Mutating an antibody Fv against alkylmercury lyase

Target, Paenarthrobacter alkylmercury lyase: MNAELLTIPGCPHAAPALELFSTALELEGIGVSVTVREISTEDQATAQSFRGSPTFTLNGADLFPSDADPAVTCRVYSTPDGLSGQPTLDTLRRNLQSRLPSANRSA

Starting Fv, numbered sequentially along each chain: VH: EVQLVESGGGLVQPGGSLRLSCAASGFTSDEDFMSWVRQAPGKGPEWVANIYSPGNLTHYVDSVKGRFTISRDNAKNSLYLQMNSLRAEDTAVYYCARYNLNLGVFEYWGQGTLVTVSS VL: DIQMTQSPSSLSASVGDRVTVTCRASEFLLFGVNWYQQKPGKAPKVLIYATSNLLSGVPSRFSGSGSGTDFTLTISSLQPEDFATYYCQQHWPHRWTFGQGTKLEIK

Structure prediction before any mutation:
Amino acid sequence: MNAELLTIPGCPHAAPALELFSTALELEGIGVSVTVREISTEDQATAQSFRGSPTFTLNGADLFPSDADPAVTCRVYSTPDGLSGQPTLDTLRRNLQSRLPSANRSA
Amino acid sequence: EVQLVESGGGLVQPGGSLRLSCAASGFTSDEDFMSWVRQAPGKGPEWVANIYSPGNLTHYVDSVKGRFTISRDNAKNSLYLQMNSLRAEDTAVYYCARYNLNLGVFEYWGQGTLVTVSS
Amino acid sequence: DIQMTQSPSSLSASVGDRVTVTCRASEFLLFGVNWYQQKPGKAPKVLIYATSNLLSGVPSRFSGSGSGTDFTLTISSLQPEDFATYYCQQHWPHRWTFGQGTKLEIK
């Protein structure tokens, strides 16, 4: 199981997003460390299907699927309080749960 | 607004125990980190422990693992730090703080409570 | 562990002066630093997150810059309320480390 955080250089949301992703994984009982991957060119964005910083992936799949074109840019997430540079912890946890096999019992 | 008020500090001998309390008000979310951050005389702050408020997810700085226990009573909006096997190097002002997970900062702090470990 | 070393340890300045405080990390910091202000007898107060982003209500005379291992806090025109101790803080999940502080005194 592979968890990655994709960011752009100098993203002010990268550190909070890493904390958010690590916390969500711990709460779901998923014992993996987050690997941070920096996306700095448009070719990299296309190759990774990167639709803005930060992007949260599990086994290469974007936890927040989007129709946006790949790009080296900031990403906007919808939250109950409006638009934000990262998702809520609750939404991230739910999206992690939806990607796990039904036989997976978080401890 | 958020208010954090620490209590329970005092003078204690090495090897002794002390329990700190933090009364919190103005919280509207149970999905936050509450933390203890200490500051020894003439030194910078040092993060000690945090707790994710709805559960038992806790983290500690290595120097206190096995000696300190952070806990929270959500019904009372209270945060605790049980400190056992105290050492002289634990002497500090202990602050209760709320960590803003979205900004990555210790955003709200109490006034602090002094713990002195001395013979 | 990551050590944060601030320079100078103290400095004296007059109202209206431009001052710069330096923070050096023992390792490369992908996510930069936060800056806190502490007045005698008070808890620290955060000024800047992610190297250069001012918290709401922080005066525009404060600015932050840097990358990698070297970071600065600048006050462009000192005011009487700015005499305090300033701390940098590196931001890596569960390894939050503060510098030893720079005390800014009135000349």

All structures and binding changes here are computed predictions, not laboratory measurements.

1. Heavy-chain F33 rests on target T23, and light-chain F31 on target A14, A15, L18 and V36. Are heavy-chain F to R at position 33 and light-chain F to W at position 31 expected to enhance or reduce affinity? Prediction: Expected to reduce it. The model cannot place the antibody reliably, perhaps because of the added charge or bulk. The starting design remains the current lead.

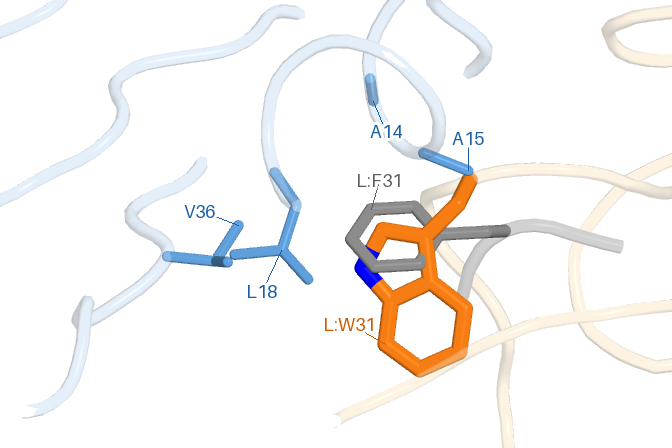
Light-chain F (gray) to W (orange) at position 31, with target A14, A15, L18 and V36 (blue). Only one of the repeated predictions is pictured each time, with dashes for its possible hydrogen bonds; the description keeps to bonds found in a majority of the models.

2. Heavy-chain N102 hydrogen-bonds to target Q86; light-chain P93 contacts target L18 and E19. Are heavy-chain N to E at position 102 and light-chain P to V at position 93 favourable or unfavourable? Prediction: Strongly favourable; this becomes the current lead. E102 hydrogen-bonds to target S84 and, through its backbone, H13. V93 keeps only L18, while light-chain H91 gains a hydrogen bond to E19, and heavy-chain E31 one to the target L89 backbone. These added bonds may explain the gain.

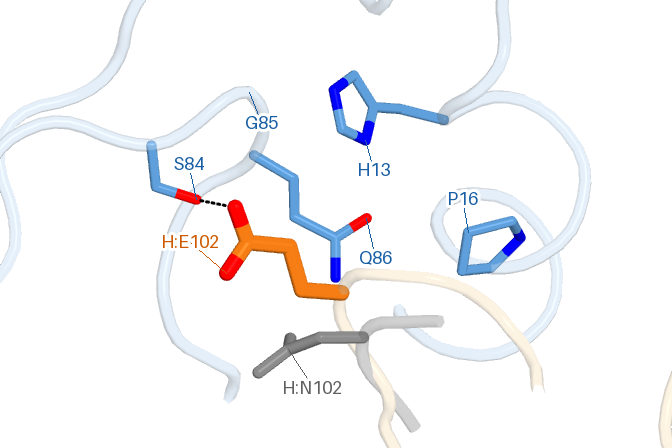
Heavy-chain N to E at position 102, with target H13, S84 and Q86.

3. Heavy-chain F33 now contacts target E19, E102 bonds to target H13 and S84, and light-chain V93 meets target L18. Do heavy-chain F to G at position 33 and E to N at 102, plus light-chain V to G at 93, strengthen, weaken or preserve binding? Prediction: Weaken it greatly, by this estimate. N102 returns to target Q86, and neither glycine holds a contact, probably for lack of a side chain.

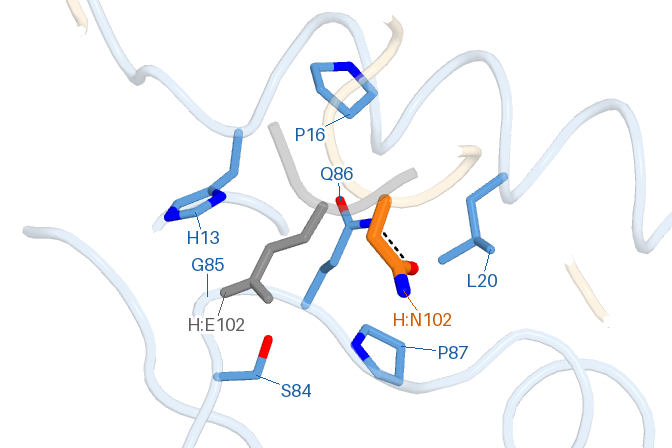
Heavy-chain E to N at position 102, with target H13, S84 and Q86.

4. Heavy-chain P54 grazes target L27; light-chain F31 covers target A14, A15, L18 and V36. How would you classify heavy-chain P to V at position 54 with light-chain F to Y at 31? Prediction: Strongly affinity-reducing. Y31 keeps those contacts, but V54 has none, and heavy-chain L101 and E102 lose backbone hydrogen bonds. Removing proline may loosen its loop, or the hydroxyl may suit the nonpolar patch poorly.

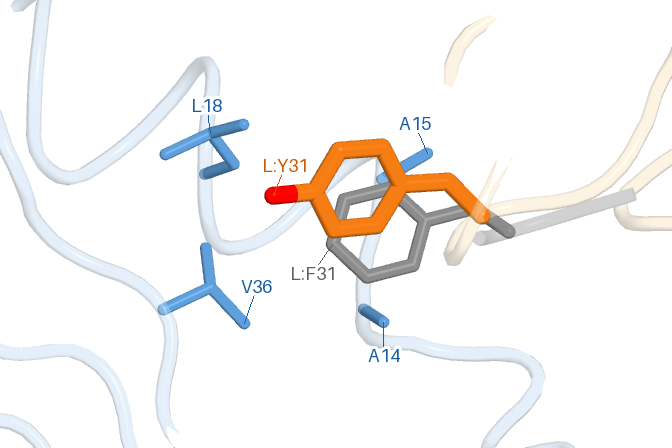
Light-chain F to Y at position 31, with target A14, A15, L18 and V36.

5. The heavy-chain L101 backbone bonds to target Q86; light-chain W92 contacts target L18 and V36, and W96 target E19. Should heavy-chain L to F at position 101, with light-chain W to Y at 92 and W to R at 96, enhance or reduce affinity? Prediction: Expected to enhance it; this becomes the current lead. F101 adds target L20, Y92 keeps L18, and R96 forms a salt bridge with E19. Charge pairing plausibly helps, though no mutation is tested alone.

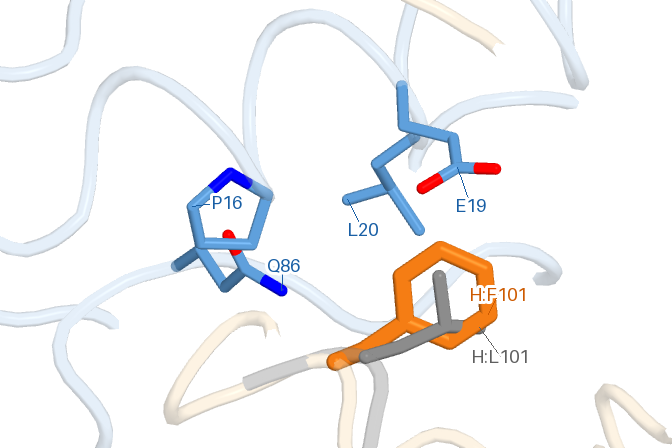
Heavy-chain L to F at position 101, with target L20 and Q86.

6. Heavy-chain F101 contacts target L20 and Q86; light-chain N53 brushes target P12. Are heavy-chain F to S at position 101 and light-chain N to D at 53 favourable or unfavourable? Prediction: Unfavourable. S101 keeps the Q86 bond but loses L20, and D53 still brushes P12. The contacts leave the cause unclear.

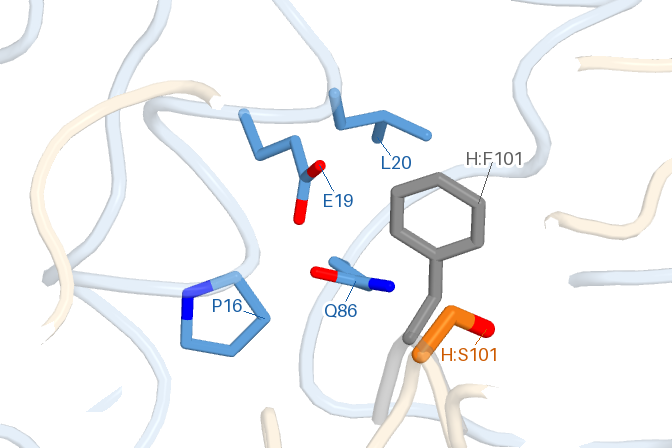
Heavy-chain F to S at position 101, with target L20 and Q86.

7. Heavy-chain F101 meets target L20 and Q86; light-chain H94 skims target E19, S22, T23 and E26. What is your estimate for heavy-chain F to M at position 101 with light-chain H to S at 94? Prediction: Much weaker modelled binding. M101 contacts E19 and L20, while S94 disengages. The heavy chain loses backbone bonds to target Q86 and H13, a likely cost.

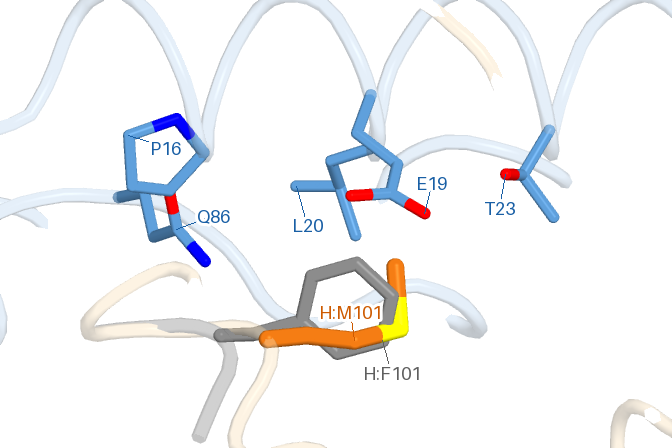
Heavy-chain F to M at position 101, with target E19, L20 and Q86.

8. Heavy-chain L57 lies against target T23, E26 and L27; light-chain R96 pairs with target E19. Is heavy-chain L to F at position 57 with light-chain R to N at 96 enhancing, reducing or neutral? Prediction: Strongly affinity-reducing. No dependable complex emerges, possibly because neutral asparagine cannot form the salt bridge.

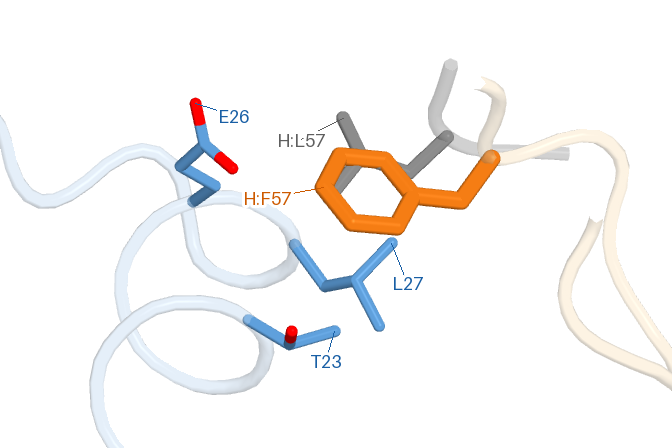
Heavy-chain L to F at position 57, with target T23, E26 and L27.

9. In the heavy chain, L57 contacts target T23, E26 and L27, F101 meets target L20 and Q86, and G104 grazes target P16. Should L to Q at position 57, F to N at 101 and G to W at 104 enhance or reduce affinity? Prediction: Expected to reduce it sharply. The antibody's placement becomes uncertain; tryptophan may not fit where glycine sits.

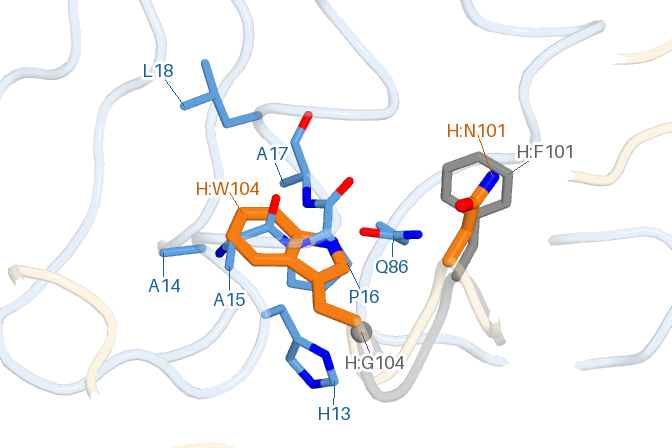
Heavy-chain G to W at position 104 and F to N at 101, overlaid on the earlier pose, with target H13, P16 and Q86.

10. Heavy-chain N50 brushes target E19; light-chain Y92 leans on target L18. Are heavy-chain N to Q at position 50 and light-chain Y to I at 92 favourable or unfavourable? Prediction: Very unfavourable. Q50 stays marginal and I92 loses L18, suggesting that an aromatic ring reaches this leucine better.

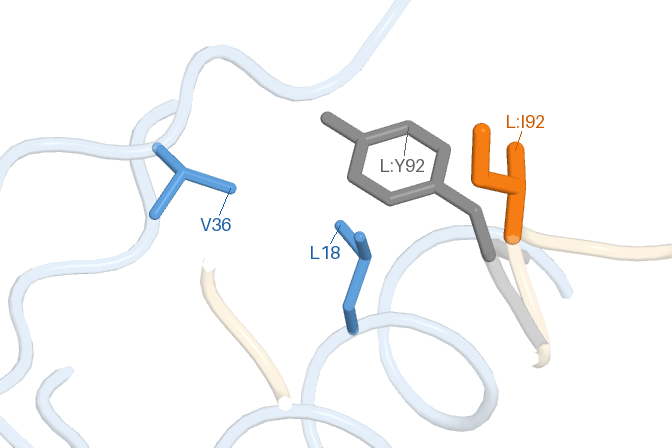
Light-chain Y to I at position 92, with target L18 and V36.

11. Heavy-chain E31 contacts target T88 and hydrogen-bonds to the target backbone at L89 and D90; heavy-chain L57 meets target T23, E26 and L27. Do E to L at position 31 and L to F at 57 strengthen, weaken or preserve binding? Prediction: Weaken it greatly, by this estimate. F57 loses T23, and L31 disengages, probably because its side chain cannot hydrogen-bond.

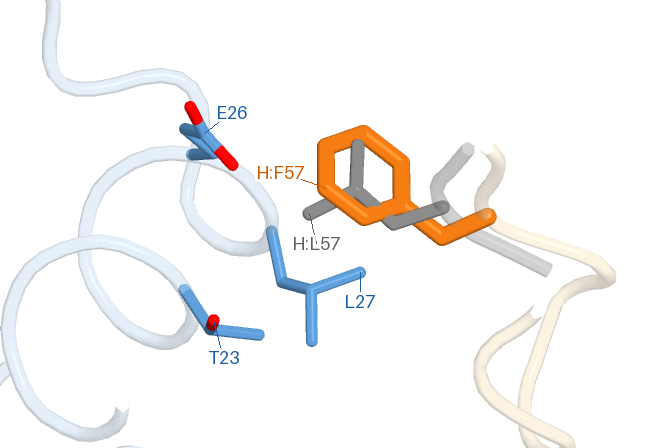
Heavy-chain L to F at position 57, with target T23, E26 and L27.

12. Heavy-chain Y52 rests on target T23, and light-chain framework residue Y49 on target P12. How would you classify Y to H at both positions? Prediction: About neutral; the current lead stays. H52 keeps T23 and adds target L89, while H49 only grazes P12, so gain and loss may cancel.

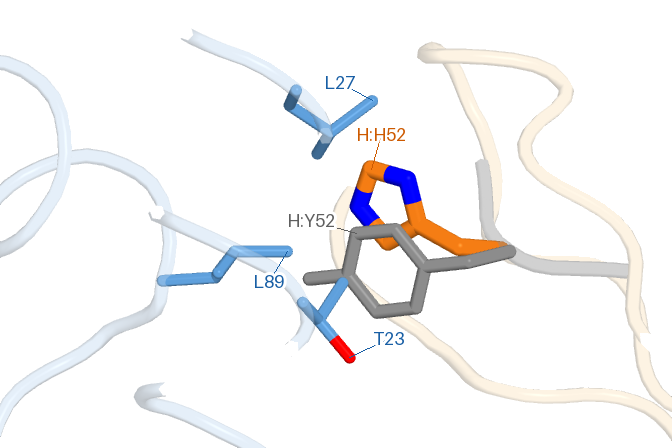
Heavy-chain Y to H at position 52, with target T23 and L89.

13. Heavy-chain L57 contacts target T23, E26 and L27; heavy-chain Y99 and light-chain R96 both bond to target E19. Should heavy-chain L to Y at position 57 and Y to W at 99, with light-chain R to L at 96, enhance or reduce affinity? Prediction: Expected to reduce it greatly. No trustworthy arrangement is found; extra bulk and lost charge could both contribute.

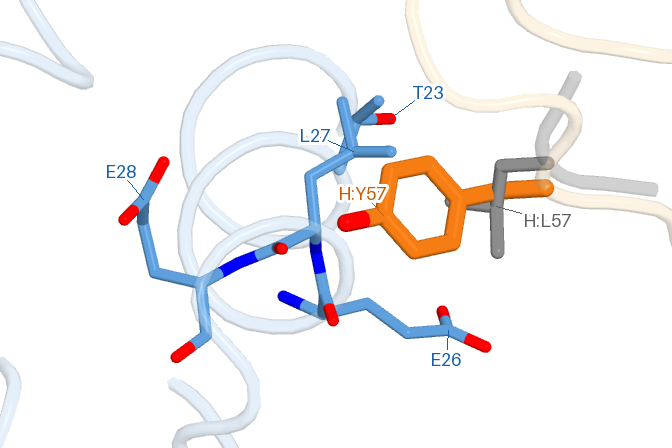
Heavy-chain L to Y at position 57, overlaid on the earlier pose, with target T23, E26 and L27.

14. Heavy-chain F101 meets target L20 and Q86, neighbouring E102 bonds to target H13, and light-chain R96 pairs with target E19. Are heavy-chain F to R at position 101 and E to T at 102, with light-chain R to Y at 96, favourable or unfavourable? Prediction: Unfavourable. R101 makes only glancing contacts, and the T102 backbone bonds to Q86 instead. Y96 hydrogen-bonds to E19, perhaps only partly replacing the salt bridge.

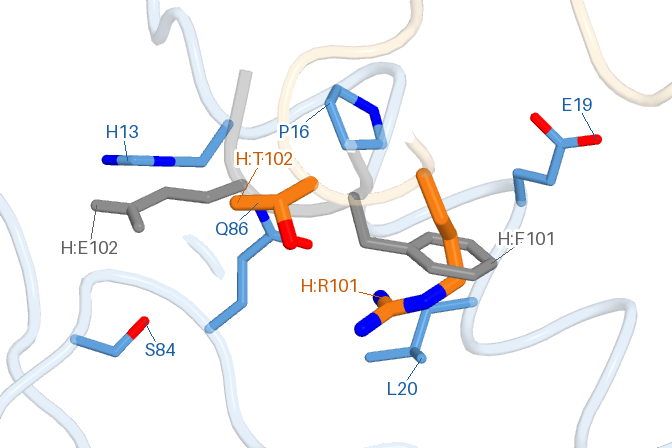
Heavy-chain F to R at position 101 and E to T at 102, with target H13, L20 and Q86.

15. Light-chain H91 and V93 contact target A15 and L18, respectively. What is your estimate for H to N at position 91 with V to P at 93? Prediction: Much weaker modelled binding. N91 scarcely reaches A15, P93 adds target E19, and heavy-chain Y99 loses its E19 hydrogen bond. The fit around this glutamate may be disturbed.

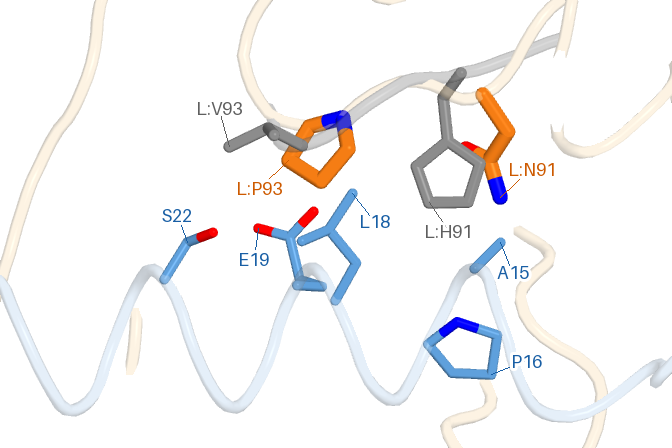
Light-chain V to P at position 93 and H to N at 91, with target A15, L18 and E19.

16. Heavy-chain F101 and E102 engage target L20, Q86 and H13; light-chain V93 meets target L18. How would you classify restoring heavy-chain F to L at position 101, E to N at 102, and light-chain V to P at 93? Prediction: Strongly affinity-reducing. L101 and P93 contact target E19, and N102 bonds to Q86. The heavy-chain loop loses both backbone bonds, which probably matters.

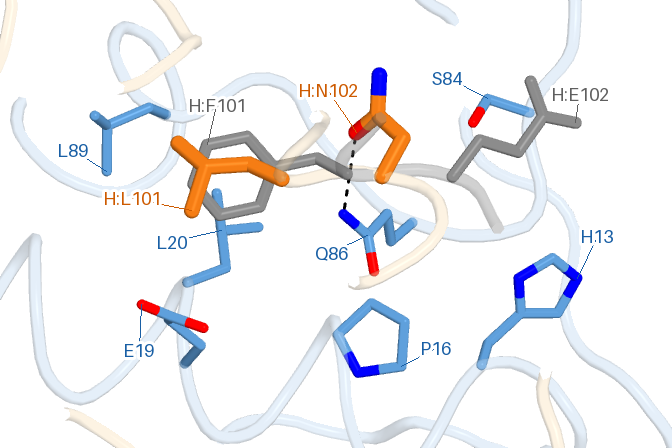
Heavy-chain F to L at position 101 and E to N at 102, with target H13, E19 and Q86.

17. Heavy-chain E102 bonds to target H13; light-chain V93 and R96 meet target L18 and E19. Should heavy-chain E to S at position 102, with light-chain V to P at 93 and R to W at 96, enhance or reduce affinity? Prediction: Expected to reduce it sharply. S102 merely skims the target. P93 and W96 lie against E19, likely poor substitutes for a countercharge.

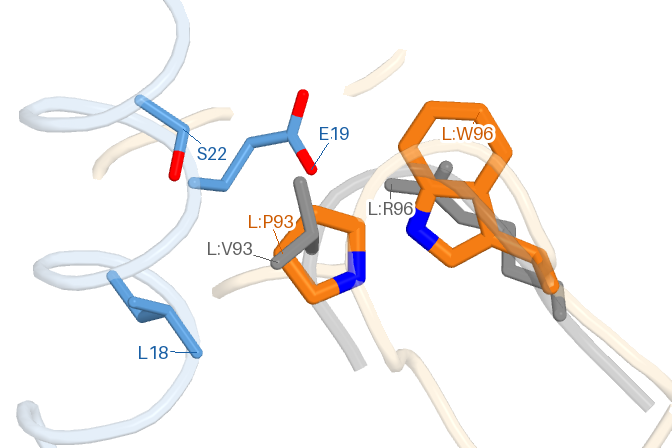
Light-chain V to P at position 93 and R to W at 96, with target L18 and E19.

18. Heavy-chain Y99 hydrogen-bonds to target E19; heavy-chain F101 meets target L20 and Q86. Are Y to L at position 99 and F to N at 101 favourable or unfavourable? Prediction: Strongly favourable; this becomes the current lead. L99 only grazes E19, and N101 keeps the backbone bond to Q86. Heavy-chain F33 moves from E19 onto target L20 and L89, suggesting that the smaller residues let it reach nonpolar partners.

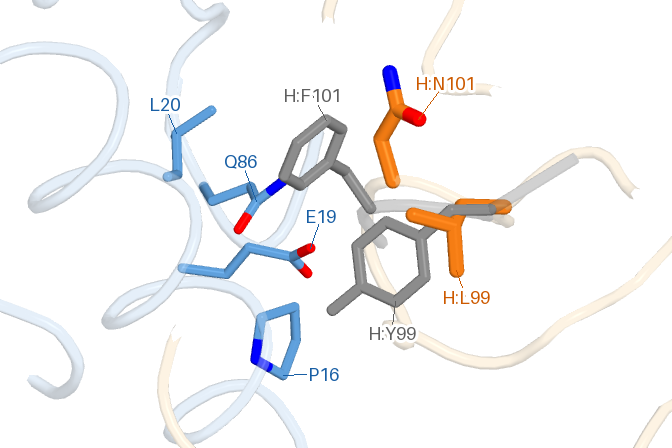
Heavy-chain F to N at position 101 and Y to L at 99, with target E19, L20 and Q86.

Variant 18, which also carries mutations from variants 2 and 5, is the best overall, with a confidently modelled interface and far better predicted binding than the start.

Final sequence: VH: EVQLVESGGGLVQPGGSLRLSCAASGFTSDEDFMSWVRQAPGKGPEWVANIYSPGNLTHYVDSVKGRFTISRDNAKNSLYLQMNSLRAEDTAVYYCARLNNELGVFEYWGQGTLVTVSS VL: DIQMTQSPSSLSASVGDRVTVTCRASEFLLFGVNWYQQKPGKAPKVLIYATSNLLSGVPSRFSGSGSGTDFTLTISSLQPEDFATYYCQQHYVHRRTFGQGTKLEIK

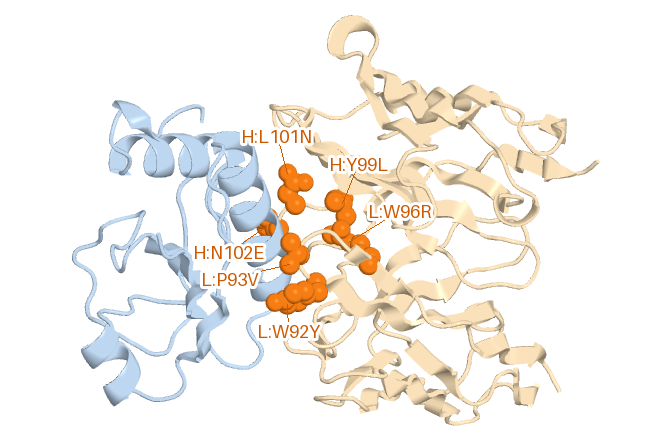
The final complex, with the target pale blue, the antibody pale orange and changed side chains as orange spheres.

The predictions favour surrounding target E19 with a positive charge, light-chain R96, and hydrogen-bond donors, light-chain H91 and heavy-chain Y52. The nonpolar patch around target L18 suits light-chain F31, an aromatic at 92 and valine at 93. On the heavy chain, they favour nonpolar F33 against target L20 and L89, L57 along the target T23 to L27 helix, and E31 bonding to the target backbone at L89 and D90. Heavy-chain E102 reaches target H13 and S84, and does best alongside the pairing of L99 and N101.

Changes to avoid, though tested only in combinations, include replacing heavy-chain E31, F33, L57 or E102, adding bulk at heavy-chain 104, putting proline or glycine at light-chain 93, and removing the charge at light-chain 96.